The target is Fe2+ transport system protein A from the Bacteroidota/Chlorobiota group.

Target sequence, whose residues carry no prefix: MNLSELAIGESATISAFTDQEMSVKLMEMGCLPGESVKLEQVAPLGDPIAITVAGYKLSLRKSEAATVLLTK

Starting antibody Fv, numbered sequentially along its heavy (H:) and light (L:) chains: VH: EVQLVQSGAEVKKPGASVKVSCKASGYTFTDYAMHWVRQAPGQGLEWIGGIILLIGSTKYRRKFQGRVTMTADTSTSTVYMELSSLRSEDTAVYYCTRRPGRGRPLPFDYWGQGTLVTVSS VL: DVQVTQSPSSLSASVGDRVTITCRSSQSVDDYLYANLVSWYLHKPGKAPQLLIYGNDNRASGVPDRFSGSGSGTDFTLTISSLQPEDFATYYCLQFFNTLYTFGQGTKVEIK

Predicted complex (target, then binder):
């Protein structure tokens, strides 16, 4: 499953990335393999989304979230 | 007892390069990123860039892109910042500072003592 | 590019005064990797900067409780509830946004 598929209030663990360039940027933002993520909010139009990762809130587009693979 | 100890003051001529070192101790070196911040006389703090050791990634402020290189030697727990094509406006105190390599991208919790680099003809 | 503006640029105050410093960030409408992270630093001449506040409102270890941070969105505030002699310094906010770090221009707090 990927991060764009998480339900509000659901948590999962980052396992891998499908996009190399995006992964470097996401890891610079603290989204590393083994980090827990929780979906906090979805904007009224369904994009962007807000997650908690590494103890802080991060907003990203669903297309970016789709590059993040998760395990439960 | 986290310590970041920087190399000594440097005097350089315009057009030269400078390489400042920052030796870390008291923590697991690769668990943190190292960043560089400078302050020119009469000016505020300016972020230059950083190196994230966990992923081997560097990020520089655009104005320094092409003139700055940051590297690390994990065997000595030392980070280096090299700034080339020096100009008088590069005269500043240069600080290294760390942040967690895993976890949130802030804060900069420990700082080196600073290295004065003077660029004069 | 994100610009970070502090207000005021300088102020004169007496021991015991309440001091408020604000930090305002410009945000790009194109930015999609947004994190609302601000930290505050104290800087004295000849010394390294010192972390006071991180994550908008968390005091760093050993920082007295007269220092507090607040704010959300693009507007953030550092408050010193009762200024002490050791608090005369220059204060900087630092914003992390879209993998980049940007300092405010600084606020110099001087003794009146």
């Amino acid at each position: 499953m990927n991060l764009s598929e998480l339900a509000i209030g659901e948590s999962a663990t980052i396992s891998a990335f499908t996009d190399q360039e995006m992964s470097v940027k996401l890891m610079e933002m603290g989204c590393l393999p083994g980090e827990s993520v929780k979906l906090e909010q979805v904007a009224p139009l369904g994009d962007p989304i807000a997650i908690t990762v590494a103890g802080y809130k991060l907003s990203l587009r669903k297309s970016e979230a789709a590059t993040v693979l998760l395990t439960k | 007892e986290v310590q970041l100890v920087q190399s000594g003051a440097e005097v350089k001529k315009p057009g030269a390069s400078v390489k400042v070192s920052c030796k870390a101790s008291g923590y697991t070196f690769t668990d943190y990123a190292m960043h560089w911040v400078r302050q020119a006389p009469g000016q505020g703090l300016e972020w230059i860039g950083g190196i994230i050791l966990l992923i081997g990634s560097t990020k520089y402020r655009r104005k320094f892109q092409g003139r700055v290189t940051m590297t690390a030697d994990t065997s000595t727990s030392t980070v280096y910042m090299e700034l080339s094509s020096l100009r008088s406006e590069d005269t500043a105190v240069y600080y290294c500072t760390r942040r967690p390599g895993r976890g949130r991208p802030l804060p900069f919790d420990y700082w080196g003592q600073g290295t004065l680099v003077t660029v004069s003809s | 590019d994100v610009q970070v503006t502090q207000s005021p640029s300088s102020l004169s105050a007496s021991v015991g005064d309440r001091v408020t410093i604000t930090c305002r960030s410009s945000q790009s409408v194109d930015d999609y990797l947004y994190a609302n992270l601000v930290s505050w630093y104290l800087h004295k001449p000849g010394k390294a900067p010192q972390l006071l506040i991180y994550g908008n409102d968390n005091r760093a270890s050993g920082v007295p409780d007269r220092f507090s941070g607040s704010g959300s969105g693009t507007d953030f505030t550092l408050t010193i509830s009762s200024l002490q002699p050791e608090d005369f310094a220059t204060y900087y906010c630092l914003q992390f946004f879209n993998t980049l770090y940007t300092f405010g221009q600084g606020t110099k707090v001087e003794i009146k």

Every structure and binding change here comes from a computational model assessing predicted interfaces, and none is measured.

In the model, does H:Gly103 to Ser tighten or loosen the starting design's complex with the target?

Result: It loosens the modelled complex. This CDR-H3 glycine only grazes the target's Gly30, Glu35 and Ala54, yet with serine the antibody has no reliable placement. Glycine has no side chain and adopts backbone angles that other residues find costly, so the loop may depend on its small size or its flexibility.

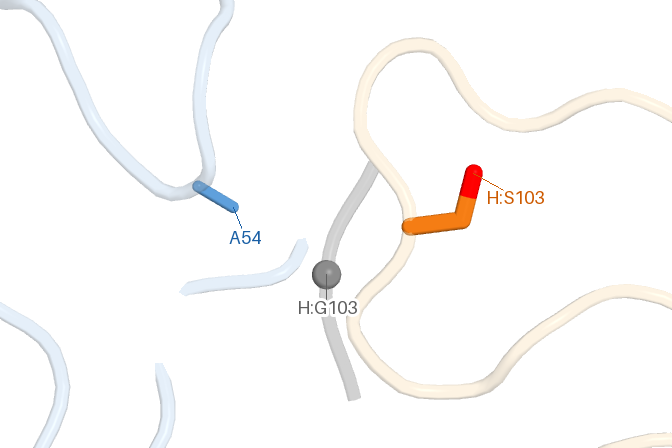
H:Gly103 to Ser laid onto the earlier pose near Ala54, with the old residue gray, the new one orange and the target's residues blue. These views use one predicted model apiece and draw its polar contacts as dashes; a bond that most other predictions lack is treated as absent in the text.

Is the H:Gly103 to Arg variant predicted to bind worse than the best design so far, still the starting one?

Result: Yes, far worse. The glycine's light contacts again give way to an uncertain pose. Arginine does more harm than serine, which suggests that a long, charged side chain is even harder to accommodate here.

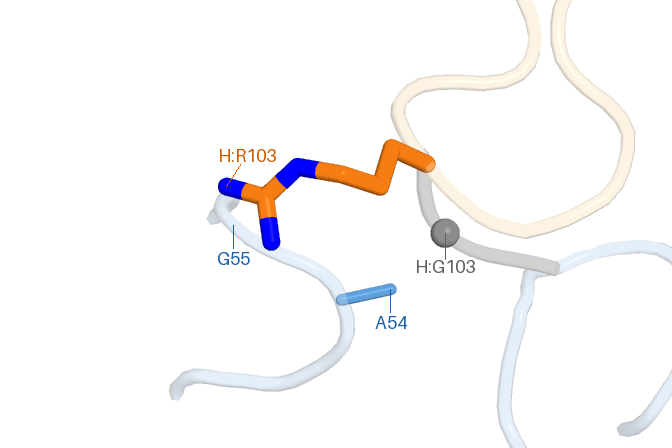
H:Gly103 to Arg, with target Ala54 and Gly55.

Does L:Leu37 to Trp strengthen predicted binding?

Result: No, predicted binding gets weaker. This CDR-L1 leucine rests against Tyr56, on a target strand. Tryptophan could in principle stack with a tyrosine, but the variant cannot be placed with confidence. Its double ring may be too large for the space.

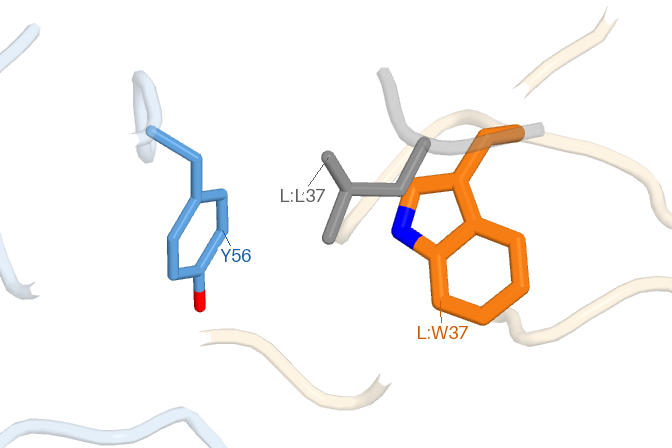
L:Leu37 to Trp, beside target Tyr56.

Is H:Arg102 to His a neutral change for computed binding?

Result: No, it is detrimental. This CDR-H3 arginine forms a salt bridge with Glu35 and a hydrogen bond to the backbone of Pro33. Histidine is shorter and mostly uncharged, so it probably cannot replace them, though there is no dependable pose to confirm that.

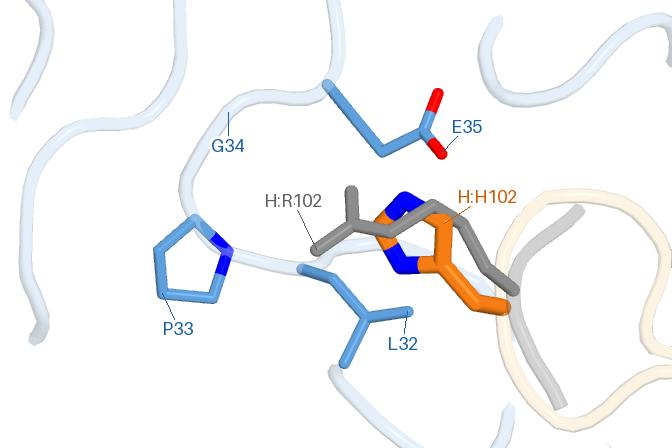
H:Arg102 to His, with target Leu32, Pro33, Gly34 and Glu35.

What is the verdict on L:Ala35 to Val?

Result: Detrimental, in the prediction. The CDR-L1 alanine sits against Tyr56, whereas valine only brushes Tyr56 and Lys57. Elsewhere, H:Arg102 gains packing with Leu32 but loses its hydrogen bond to Pro33. The larger side chain makes poorer contact, perhaps because its branch nudges the loop away from the target.

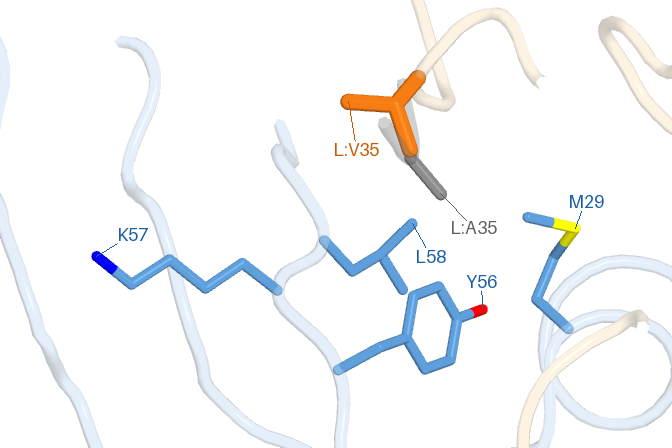
L:Ala35 to Val, with target Met29, Tyr56, Lys57 and Leu58.

True or false: H:Arg104 to Gly together with H:Pro107 to Thr makes a weaker predicted binder?

Result: True, it is predicted to be weaker, and its pose is uncertain. Before the changes, H:Arg104 leans on Tyr56, while H:Pro107 has no consistent target contact. Losing that packing could matter, as could making CDR-H3 floppier, but this variant cannot separate the two changes.

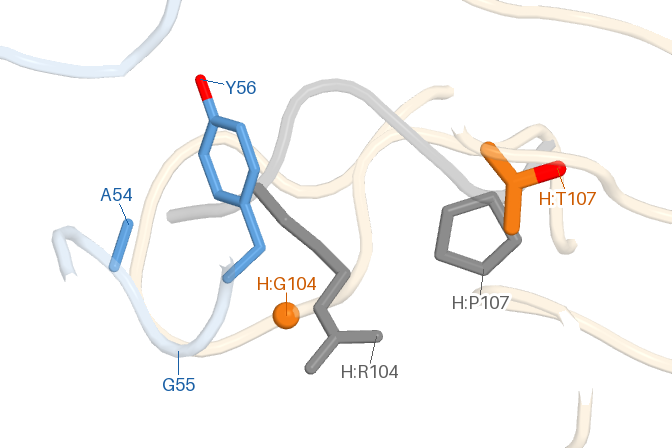
H:Arg104 to Gly and H:Pro107 to Thr laid onto the earlier pose, with target Ala54, Gly55 and Tyr56.

Do H:Ile55 to Phe and H:Gly103 to Asp together tighten or loosen the modelled complex?

Result: They loosen it greatly, leaving no trustworthy pose. H:Ile55, in CDR-H2, originally lies against Met27 on a target helix, where a phenyl ring might crowd it. Aspartate puts a negative charge where the glycine grazes the acidic Glu35. Either change, or both, could be responsible.

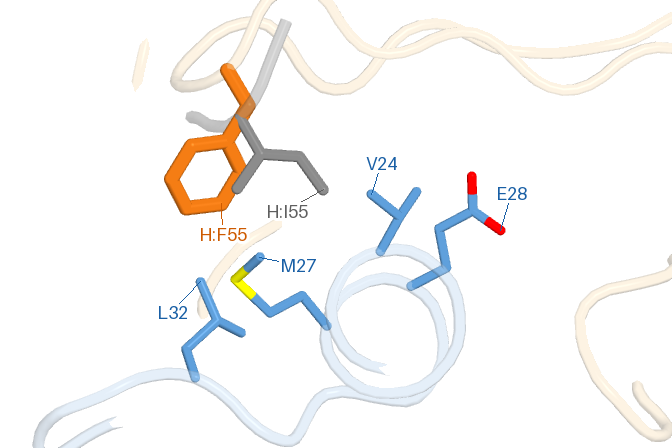
H:Ile55 to Phe laid onto the earlier pose, with target Val24, Met27, Glu28 and Leu32.

Is the H:Gly103 to Ile variant expected to bind worse than the best design so far?

Result: Yes, far worse. No clear arrangement replaces the glycine's glancing contacts with Gly30, Glu35 and Ala54. Polar, charged and hydrophobic replacements have now each lost on their own, which points to space or backbone shape as the constraint.

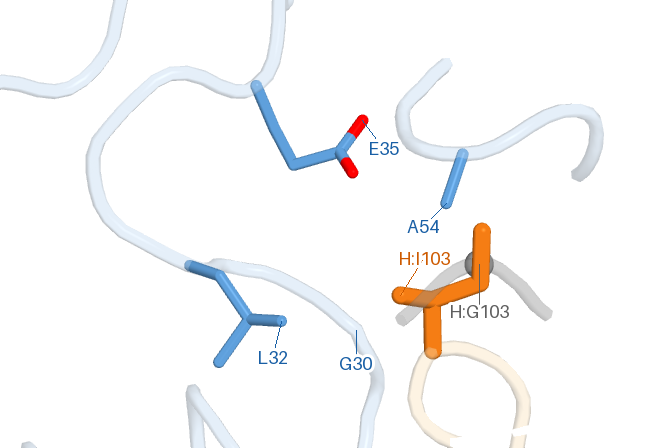
H:Gly103 to Ile, with target Gly30, Leu32, Glu35 and Ala54.

Does combining H:Pro105 to Phe with L:Leu37 to Phe strengthen modelled binding?

Result: No, modelled binding gets weaker. Both original residues press on Tyr56, from CDR-H3 and CDR-L1 respectively, and the variant has no settled pose. The new rings may overcrowd that tyrosine, and removing proline may also relax a useful bend in the loop.

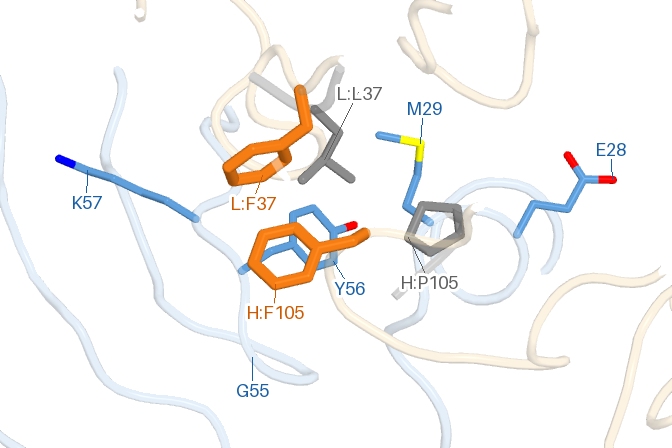
H:Pro105 to Phe and L:Leu37 to Phe laid onto the earlier pose, with target Glu28, Met29, Gly55, Tyr56 and Lys57.

Is H:Arg102 to Asp plus L:Tyr34 to Phe neutral for predicted binding?

Result: No, it is strongly detrimental, and the placement becomes unreliable. Aspartate reverses the charge that pairs with Glu35, making repulsion plausible. L:Tyr34, in CDR-L1, packs against Ser59 and shares a backbone hydrogen bond with it. Phenylalanine could in principle keep both, but its part in the loss is not isolated.

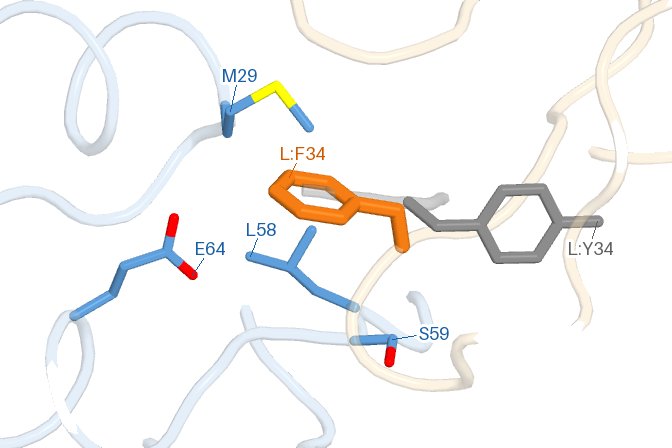
L:Tyr34 to Phe laid onto the earlier pose, with target Met29, Leu58, Ser59 and Glu64.

What is the verdict on L:Ala35 to Met?

Result: Detrimental, as computed. Methionine gives up alanine's packing with Tyr56 and merely skims Lys57. L:Leu33 gains a backbone hydrogen bond with Ser59, but L:Tyr34 stops packing there, and the hydrogen bonds from H:Ser57 to Glu28 and from H:Arg102 to Pro33 disappear. As with valine, extra bulk seems to disturb the wider fit.

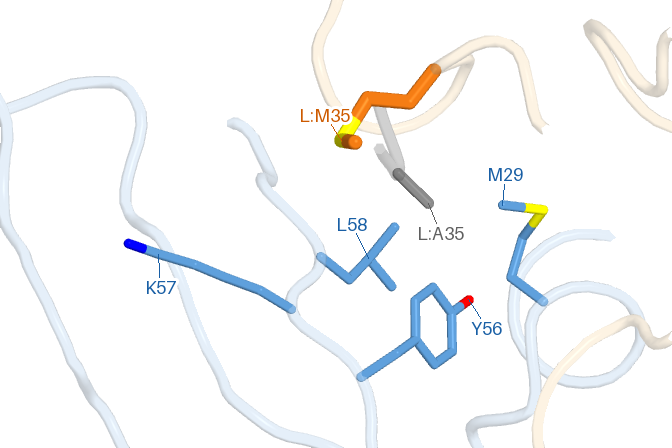
L:Ala35 to Met, with target Met29, Tyr56, Lys57 and Leu58.

True or false: H:Pro105 to Tyr with L:Thr99 to His weakens predicted binding?

Result: True, and by a large margin. The proline originally meets Tyr56, and the CDR-L3 threonine lies against Glu28 and Met29 on the helix. Both replacements bring bulky aromatic rings that may not fit, but without a credible pose the cause stays open.

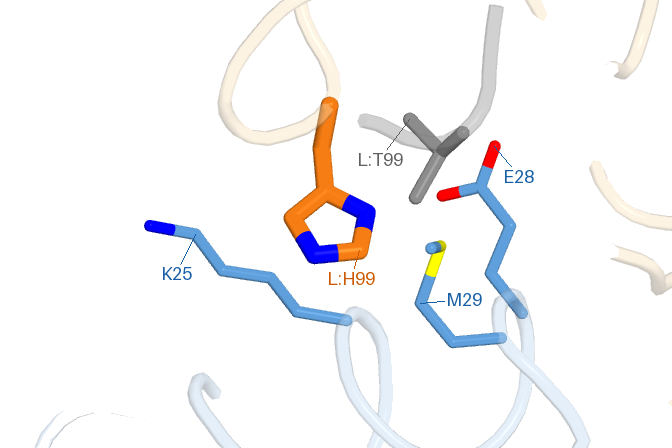
L:Thr99 to His, with target Lys25, Glu28 and Met29.

In the model, do H:Arg102 to Asn and H:Gly103 to Tyr tighten or loosen the complex?

Result: They loosen the modelled complex sharply, and its geometry is uncertain. Asparagine lacks the charge for the Glu35 salt bridge, and tyrosine puts a ring where even serine is unfavorable. Both explanations agree with the single changes at these positions, though their shares are unknown.

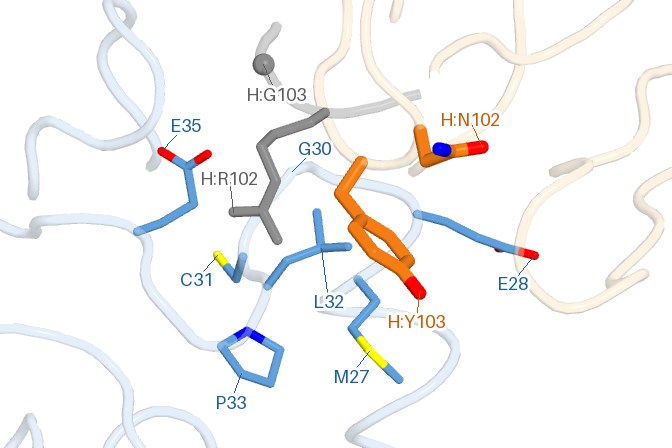
H:Arg102 to Asn and H:Gly103 to Tyr laid onto the earlier pose, with target Met27, Glu28, Gly30, Cys31, Leu32, Pro33 and Glu35.

Is the variant with H:Arg104 to Lys and L:Thr99 to Pro predicted to bind worse than the best design so far?

Result: No, it is better, and both changes are carried forward. Lysine keeps arginine's packing with Tyr56. The antibody shifts on the target, and proline lies against Val24 and Lys25, whereas threonine meets Glu28 and Met29.

Glu28 changes partners. It loses its packing with H:Ile52 and its hydrogen bond with H:Ser57, and gains salt bridges with H:Arg99 and H:Lys59, the latter also packing against it. H:Arg102 loses its hydrogen bond to Pro33. The new charge pairing plausibly outweighs these losses, but neither change can take the credit alone.

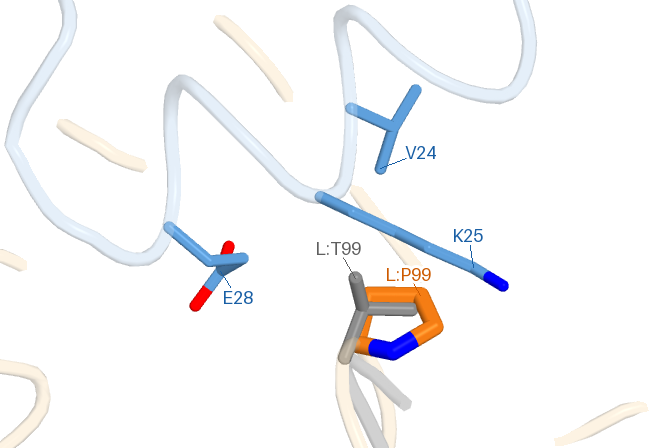
L:Thr99 to Pro, with the old binder laid onto the new pose near target Val24, Lys25 and Glu28.

Does L:Pro99 to Met strengthen the predicted binding of this new design?

Result: No, predicted binding gets much weaker, so proline stays. Methionine contacts Lys25, Glu28 and Met29 but gives up Val24. H:Ile52 returns to Glu28, H:Arg102 packs against Leu32, and L:Tyr34 gains a backbone hydrogen bond with Ser59. However, Glu28 loses its salt bridges with H:Lys59 and H:Arg99, along with the lysine's packing. Since H:Lys104 is still present, this suggests that proline helps hold the arrangement in which those charges meet.

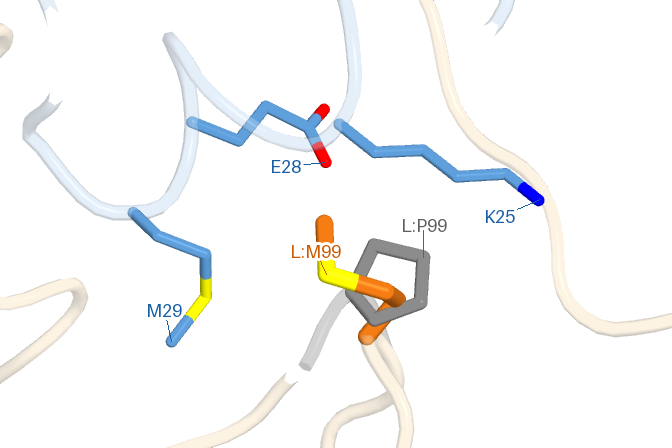
L:Pro99 to Met, with the old binder laid onto the new pose near target Lys25, Glu28 and Met29.

Is H:Ile52 to Met a neutral change for modelled binding?

Result: Yes, about neutral, and isoleucine is retained. In the best design so far, this CDR-H2 residue rests on Met27, while methionine only brushes Met27 and Glu28. The lighter contact carries no clear cost, so this position may have some tolerance.

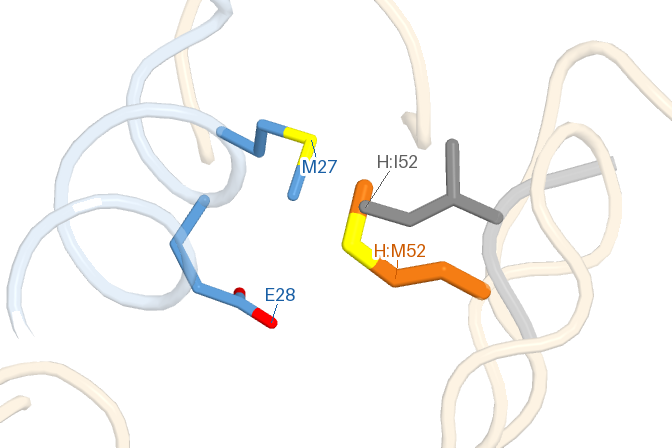
H:Ile52 to Met, with target Met27 and Glu28.

What is the verdict on H:Gly101 to Leu?

Result: Beneficial in the model, and the change is kept. This CDR-H3 glycine hardly reaches Leu32, in a target loop, whereas leucine packs against it. H:Arg102 also gains packing with Leu32, H:Ile52 reaches Val24, and L:Tyr101 forms a hydrogen bond to Glu28, although H:Lys59 stops packing there. Covering a hydrophobic patch probably explains the gain. Unlike nearby H:Gly103, this glycine appears to leave useful space unfilled.

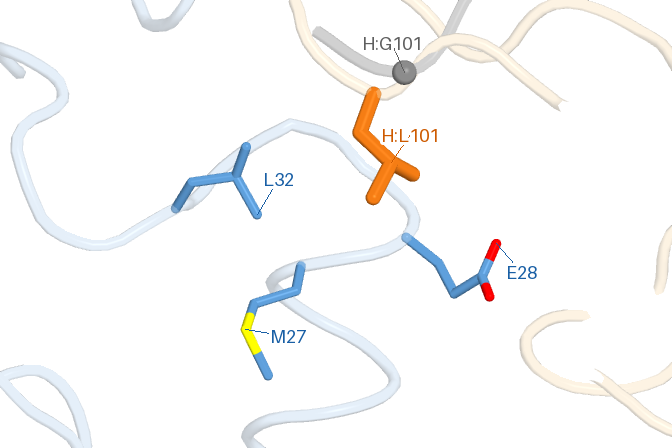
H:Gly101 to Leu, with target Met27, Glu28 and Leu32.

True or false: H:Ile55 to Val makes the antibody a weaker predicted binder?

Result: False, it becomes a stronger predicted binder, and the change is kept. Isoleucine packs against Met27, while valine holds that contact and adds Pro33. Being one carbon smaller may let this CDR-H2 side chain settle more snugly between the target's helix and the following loop.

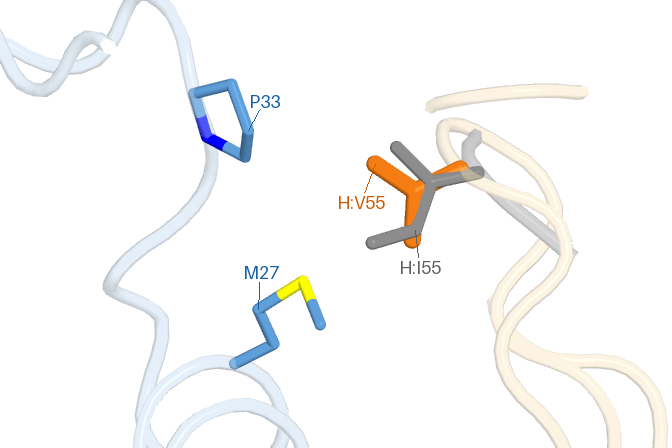
H:Ile55 to Val, with target Met27 and Pro33.

The best design overall carries H:Ile55 to Val, H:Gly101 to Leu, H:Arg104 to Lys and L:Thr99 to Pro. It is predicted to bind far better than the starting design, and its interface is modelled with confidence.

Final sequence: VH: EVQLVQSGAEVKKPGASVKVSCKASGYTFTDYAMHWVRQAPGQGLEWIGGIILLVGSTKYRRKFQGRVTMTADTSTSTVYMELSSLRSEDTAVYYCTRRPLRGKPLPFDYWGQGTLVTVSS VL: DVQVTQSPSSLSASVGDRVTITCRSSQSVDDYLYANLVSWYLHKPGKAPQLLIYGNDNRASGVPDRFSGSGSGTDFTLTISSLQPEDFATYYCLQFFNPLYTFGQGTKVEIK

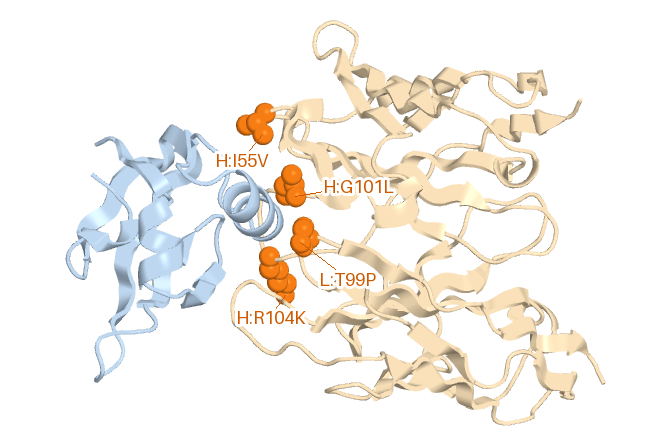
The whole final complex, with the target pale blue, the binder pale orange and the side chains that differ from the start as orange spheres.

What, then, does this target want from a binder? Along its helix and the following loop, the predictions favor closely fitted nonpolar side chains: L:Pro99 against Val24 and Lys25, H:Ile52 against Val24 and Met27, H:Val55 against Met27 and Pro33, and H:Leu101 against Glu28 and Leu32. They also favor positive partners for the nearby acids, with H:Arg102 at Glu35 and H:Arg99 at Glu28, which also accepts a hydrogen bond from L:Tyr101. The long side chain of H:Lys104 covers Tyr56, and H:Pro105 now rests on Met29.

The light chain completes the modelled interface through positions that no variant tests alone. L:Asp31 pairs with Arg61, though it sits near the like charge of Glu64. The ring of L:Tyr32 meets Pro48, Ser59 and Arg61, hydrophobic L:Leu33 nestles among Leu26, Met29, Leu58 and Glu64, and L:Tyr34 and L:Asn98 form hydrogen bonds with Lys25.

The predictions argue against replacing H:Gly103, removing the positive charge of H:Arg102, enlarging L:Ala35 or L:Leu37, and exchanging L:Pro99 for methionine. Aromatic replacements for H:Pro105 also fare poorly, though they appear only alongside other changes. Among these variants, added bulk is favored only at H:Gly101, where a hydrophobic target surface lies within reach.